The surface in question lies on 6,7-dimethyl-8-ribityllumazine synthase from Bacteroidales, an enzyme of riboflavin biosynthesis. It spans one face of a helix, the strand beside it and nearby loops, and mixes charged with nonpolar side chains. The binder is a 63-residue minibinder. All structures here are computed, and every verdict on binding derives from those models rather than from measurement.

Target sequence: MSTHTFFKESTTTPDASNMRFGLVVAEWNSHITDVLLDQAVCALLSAGAKKENIIIKRVPGSFELIFGCSELARYKGVDGIIAIGSVIRGDTPHFDYICNGVTQELARQNSTGEVPIIYGLLTTENEHQAIERIDGTVGRKGEEFAMTAIKMIDFSWSLKK

Starting binder sequence: MKELDLEKLKKMSMIELRQYLKDYFKENGDPKYKDSNSNDFSNPFYSLMIDVLAKIVEEAKKQ

Each round makes one or more substitutions in the current lead, the best design up to that point. The starting binder is the first lead. It has no reliably modelled position on the target, so its residues have no assignable contacts.

Round 1 makes L53N, replacing a leucine in the binder's third helix with a small polar amide. The binder is predicted to grip the target more loosely than the current lead does. It still has no dependable placement, so contacts cannot explain the loss, and the substitution is dropped.

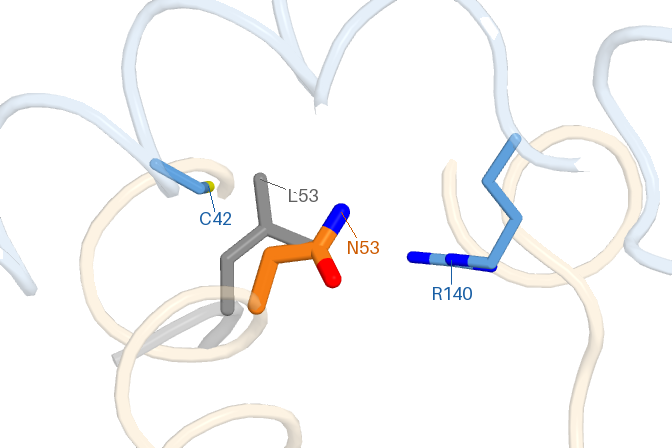
L53N near target C42 and R140, with the old binder laid onto the new pose; the old side chain is gray, the new one orange and target residues blue. Dashes in these pictures mark polar contacts in a single prediction; the discussion ignores those that don't recur across predictions.

Round 2 makes A60I, enlarging a nonpolar side chain near the end of the same helix. The predicted outcome for engagement of the target is essentially no change. Binder I60 finds no consistent partner, which may be why the added bulk earns nothing. The lead stands.

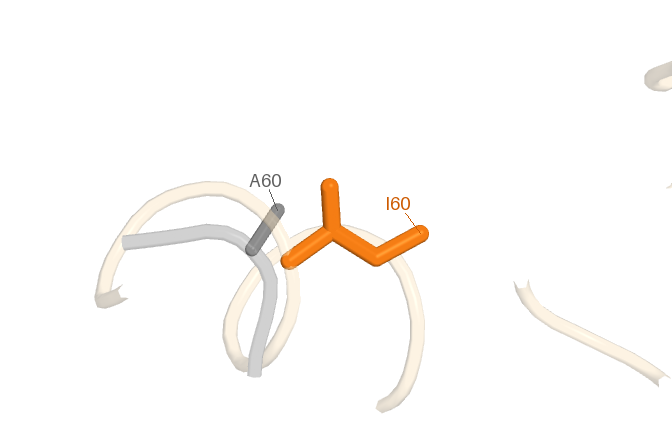
A60I, with the old binder laid onto the new pose and no target residue close enough to draw.

Round 3 combines K10R in the first helix with D51S, A54S and I56P in the third. The binder bearing them underperforms the current lead in the prediction and is set aside. Its placement remains uncertain. Proline may disrupt the helix, but its effect cannot be separated from the others.

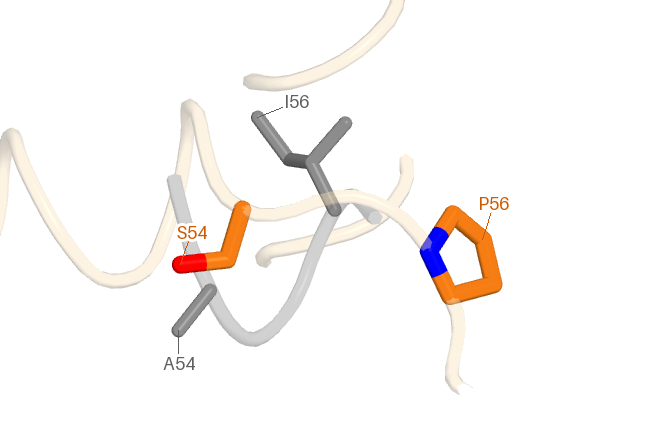
I56P and A54S, with the old binder laid onto the new pose and no target residue close enough to draw.

Round 4 makes K10R, M14F and R18M in the first two helices, along with L53E in the third. Taken as a set, they appear to disfavor predicted binding. The set removes one charge and adds another, but without a trustworthy complex the cause stays open. None is kept.

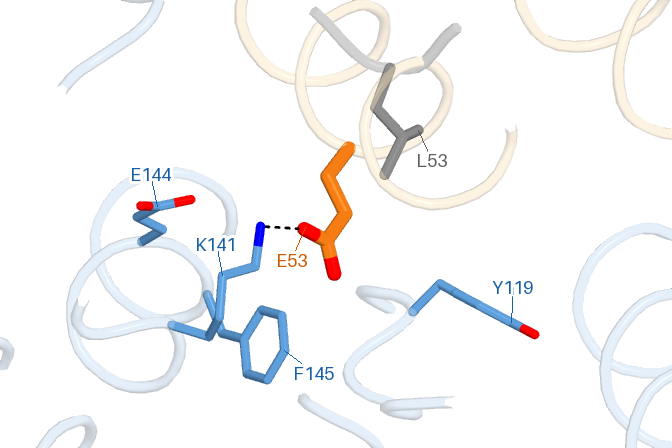
L53E near target Y119, K141, E144 and F145, with the old binder laid onto the new pose.

Round 5 makes L53F and K61L, adding an aromatic ring to the third helix and removing a charge from it. In the model, the pair renders the binder less sticky toward the target. The extra nonpolar surface produces no settled arrangement, and both are discarded.

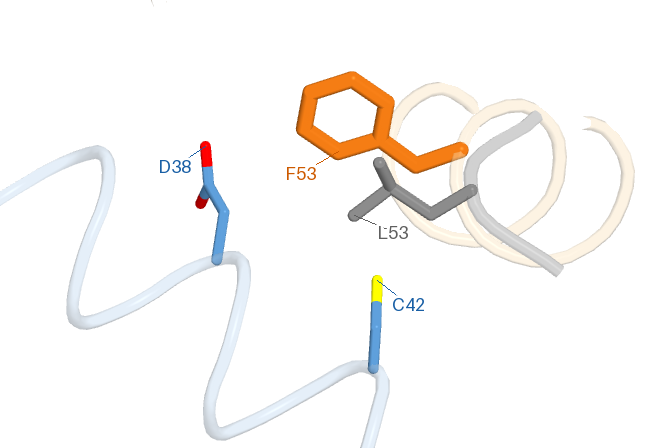
L53F near target D38 and C42, with the old binder laid onto the new pose.

Round 6 makes M14S in the second helix and A60E in the third, both toward more polar side chains. Predicted binding afterward is about the same. The position on the target is again unresolved, and the starting binder remains the lead.

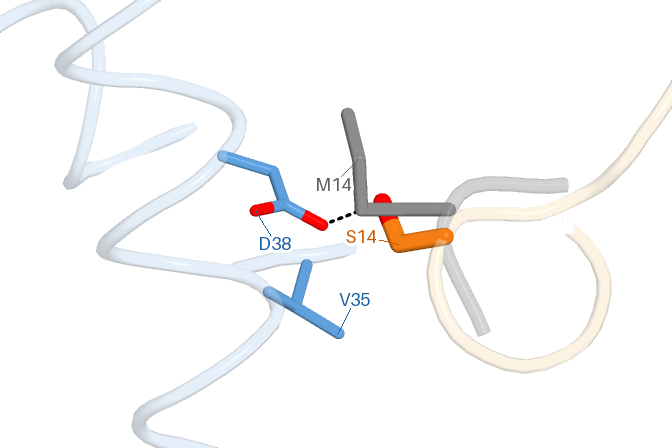
M14S near target V35 and D38, with the old binder laid onto the new pose.

Round 7 makes Y46Q, exchanging a bulky aromatic residue in the third helix for a flexible amide. The binder is expected to grip the target far more tightly than the current lead does, and it now takes a defined position. Binder Q46 rests against target L37 and hydrogen-bonds to target D38 and R58. Glutamine can both donate and accept hydrogen bonds, so it plausibly suits this acid and base pair in a way the rigid tyrosine ring does not. The variant becomes the lead.

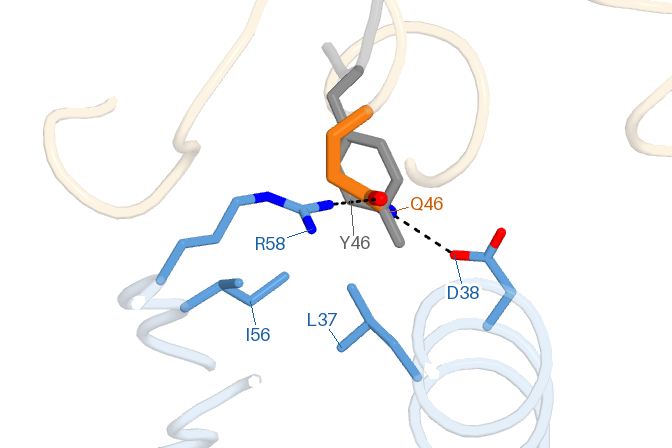
Y46Q with target L37, D38, I56 and R58.

Round 8 makes I15L, Q46K, V57T and A60V. In the lead, binder I15 lies against target V35, I134 and D135, and Q46 links target D38 and R58. Binder V57 meets target L45 and S46, and A60 meets target F7. The predicted outcome for engagement is a large loss, with no reliable placement left. Lysine cannot accept a hydrogen bond from target R58 and may repel it, although the other substitutions could contribute. The lead is unchanged.

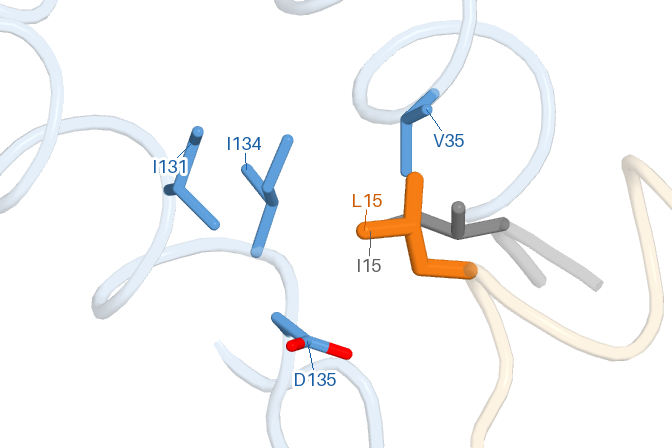
I15L with target V35, I131, I134 and D135.

Round 9 makes D40K in the loop before the third helix and A54E within that helix. Binder D40 only grazes target I56, and A54 only grazes target L45 and K51. The binder bearing both is predicted to outperform the current lead. Binder K40 lies against target E52 and hydrogen-bonds to its backbone, while its own backbone bonds with that of target I56. Binder E54 forms a salt bridge with target K51. Elsewhere, binder F41, L53 and K61 gain target I56, V41 and S46 respectively, while binder M12 and L53 lose target F6. Better charge matching is a likely reason, though the credit cannot be divided. Both substitutions are carried forward.

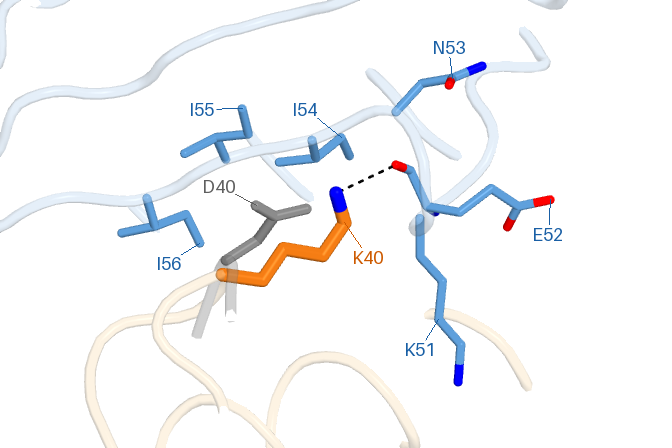
D40K with target K51, E52, N53, I54, I55 and I56.

Round 10 makes D23E, D30A, K40D and N43V. Binder D23 and D30 have no regular partners, K40 holds target E52 and I56, and N43 brushes target R58. Taken together, the substitutions appear to disfavor modelled binding. None of the new residues keeps a stable contact, and binder S42 loses its hydrogen bond to target R58. Returning an acid to the neighborhood of target E52 may loosen the loop, but that change is not tested alone. The set is rejected.

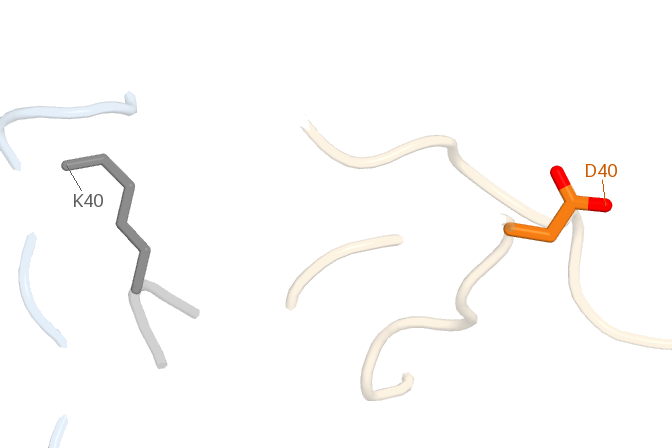
K40D, with the old binder laid onto the new pose and no target residue close enough to draw.

Round 11 makes N43D and E54S. Binder N43 sits at the fringe of target R58, and E54 pairs with target K51. The substitutions render the binder less sticky in the prediction. Binder D43 gains a salt bridge with target R58, but S54 hardly reaches target L45 and K51, and binder K40 loses its hydrogen bonds. The new charge pair apparently does not repay these losses, and the lead stays.

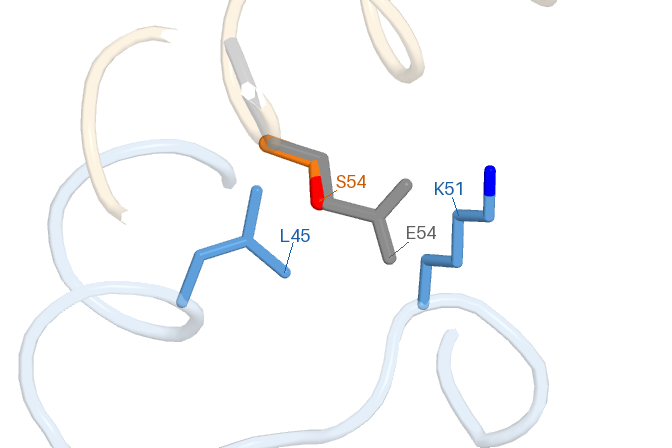
E54S with target L45 and K51.

Round 12 makes I15F, F41W, Q46N and L53D. Binder I15 covers target V35, I134 and D135, and F41 covers target K51, I54 and I56. Binder Q46 bridges target D38 and R58, and L53 lies on target D38, V41 and C42. Predicted binding afterward is far weaker, and the binder has no dependable placement. Larger rings, a shorter amide and an acid facing target D38 are all possible causes. None is retained.

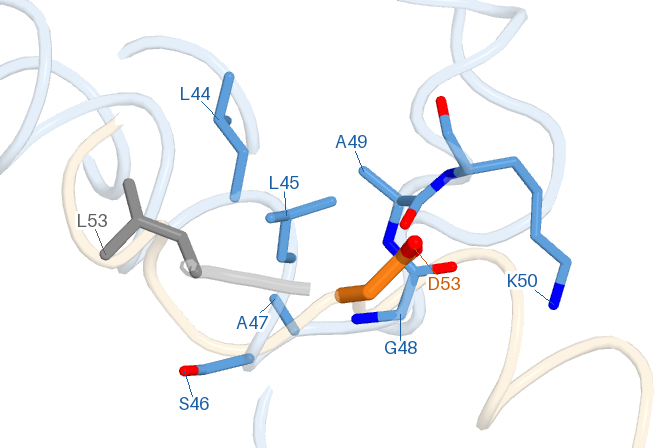
L53D near target L44 through K50, with the variant laid onto the earlier design's pose.

Round 13 makes N43Q and I50N. Binder N43 has only marginal contact with target R58, while I50 presses against target K51. The binder is predicted to grip the target far more loosely than the current lead does, and its position becomes uncertain. Asparagine may be a poor partner for the hydrocarbon stem of that lysine and is less favorable in a helix, though N43Q may share responsibility. Both are dropped.

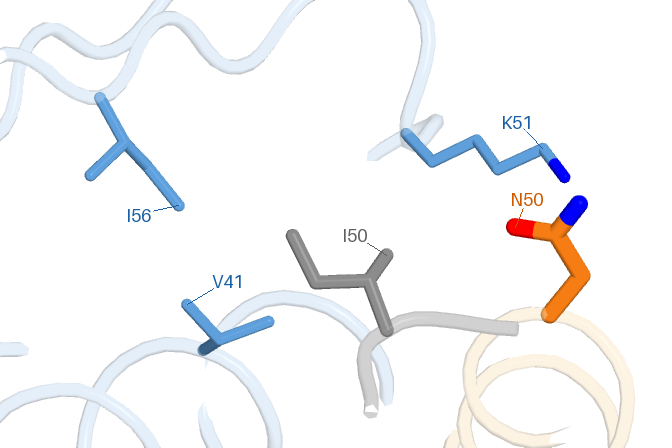
I50N near target V41, K51 and I56, with the variant laid onto the earlier design's pose.

Round 14 makes M49L and E54I. Binder M49 rests on target D38, and E54 forms the salt bridge with target K51. The modelled outcome for engagement is a large loss. Binder L49 still meets target D38, and I54 touches target L45 and K51, but the salt bridge is gone. Binder K40 also loses its hydrogen bonds, and F41 trades target K51 for K57. Nonpolar contact seems a poor replacement for the charge pair, although M49L could matter as much. The lead is kept.

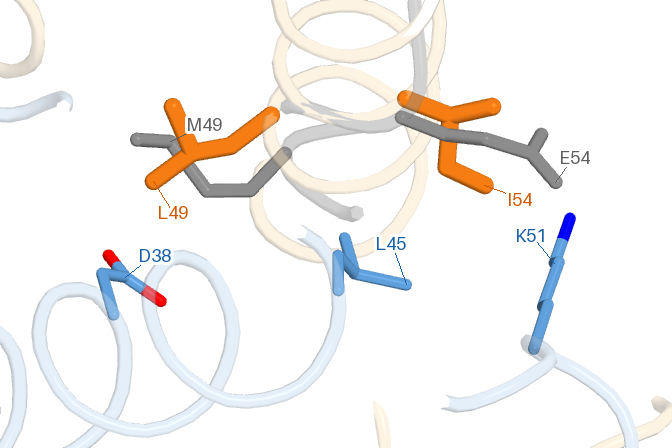
E54I and M49L with target D38, L45 and K51.

Round 15 makes M49H alone, at the binder methionine that lies on target D38. The binder bearing it is predicted to underperform the current lead by a wide margin. Binder H49 keeps that contact and adds a hydrogen bond, but the whole binder shifts. Binder M14 and V57 gain target C42, while K40 loses its hydrogen bonds and F41 leaves target K51. Methionine's slender, flexible chain may allow a seating that neither histidine nor leucine preserves. The substitution is discarded.

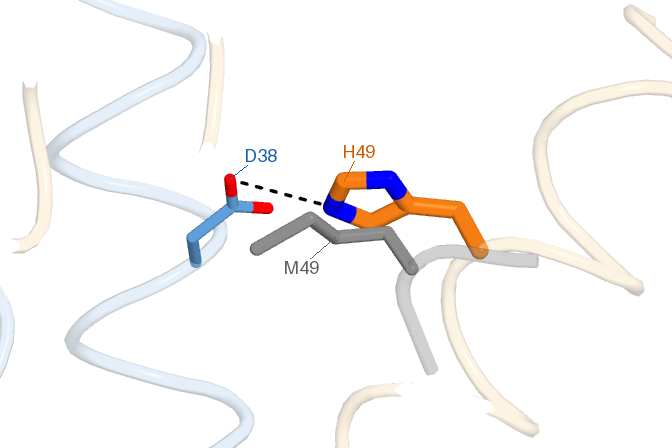
M49H with target D38.

Round 16 makes L53Q, at the binder leucine that covers target D38, V41 and C42. Taken on its own, it appears to disfavor predicted binding strongly, leaving no reliable complex. The likely reason is that a polar amide is poorly suited to burial against target V41 and C42. Leucine stays.

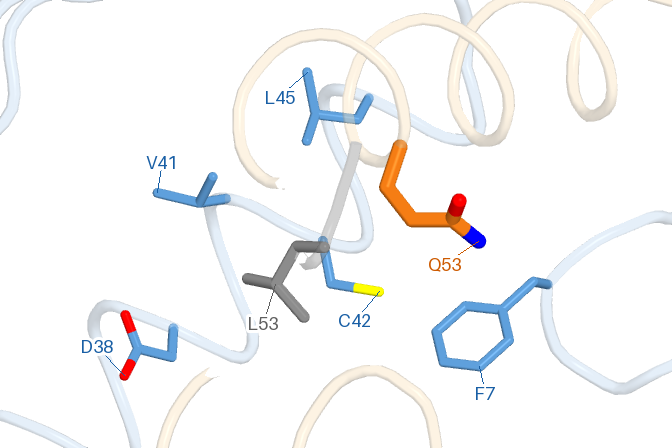
L53Q near target F7, D38, V41, C42 and L45, with the variant laid onto the earlier design's pose.

Round 17 makes K40A, S42I, L53Y and K61L. Binder K40 holds target E52 and I56, S42 hydrogen-bonds to target R58, and L53 covers target D38, V41 and C42. Binder K61 touches target S46 and bonds to the backbone of target L45. The set renders the binder far less sticky in the model, with no settled position. Lost side-chain hydrogen bonds and a ring that may crowd the leucine's site could each contribute. The lead is unchanged.

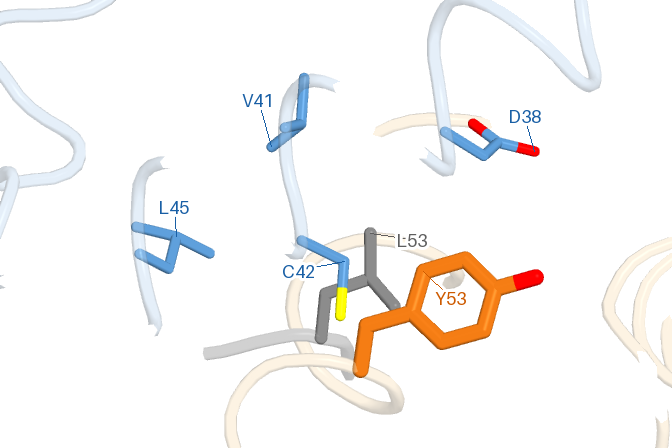
L53Y with target D38, V41, C42 and L45.

Round 18 makes D23E in the second helix and L48F, K55L and A60E in the third. Of the original residues, only binder A60 has a regular contact, with target F7. Predicted binding afterward is stronger. None of the new side chains consistently touches the target, while binder K40 gains target I55 and binder K61 loses target S46. These contacts do not explain the gain, which may be an indirect effect on the binder's fold. All four are carried forward.

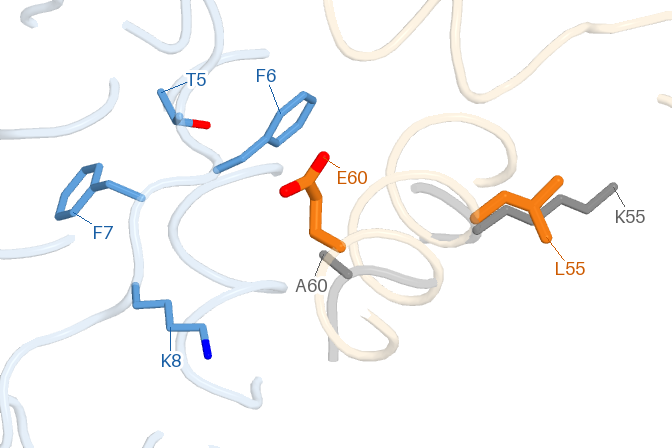
A60E and K55L with target T5, F6, F7 and K8.

This variant is the best design overall. It carries D23E, D40K, Y46Q, L48F, A54E, K55L and A60E, has a confidently modelled interface and is predicted to bind far better than the starting binder.

Final binder sequence: MKELDLEKLKKMSMIELRQYLKEYFKENGDPKYKDSNSNKFSNPFQSFMIDVLELIVEEEKKQ

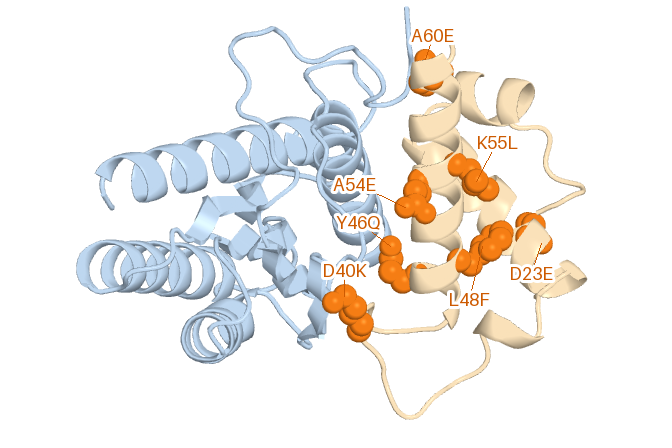
The whole final complex, with the target pale blue, the binder pale orange and side chains that differ from the start as orange spheres.

Against this target, the predictions favor a polar anchor beside close nonpolar packing. The clearest single-residue evidence supports glutamine at binder position 46, bridging target D38 and R58, leucine at 53 over target V41 and C42, and methionine at 49 against target D38. Grouped substitutions support lysine at binder position 40 beside target E52, and glutamate at 54 with isoleucine at 50 against target K51.

The final model also suggests retaining binder F41 and S42 along the target strand, and binder D51 paired with target K51. Binder R18 pairs with target D34 and D38, binder M14 and I15 cover target V35, and binder I56 and V57 meet target F6 and L45 respectively. None of these is tested singly.

The predictions argue against polar or aromatic replacements at binder position 53, tyrosine or lysine at 46, and giving up the complementary charges at 40 and 54. They also disfavor adding a hydrogen bond or salt bridge when it comes at the cost of the binder loop's hold on the target strand.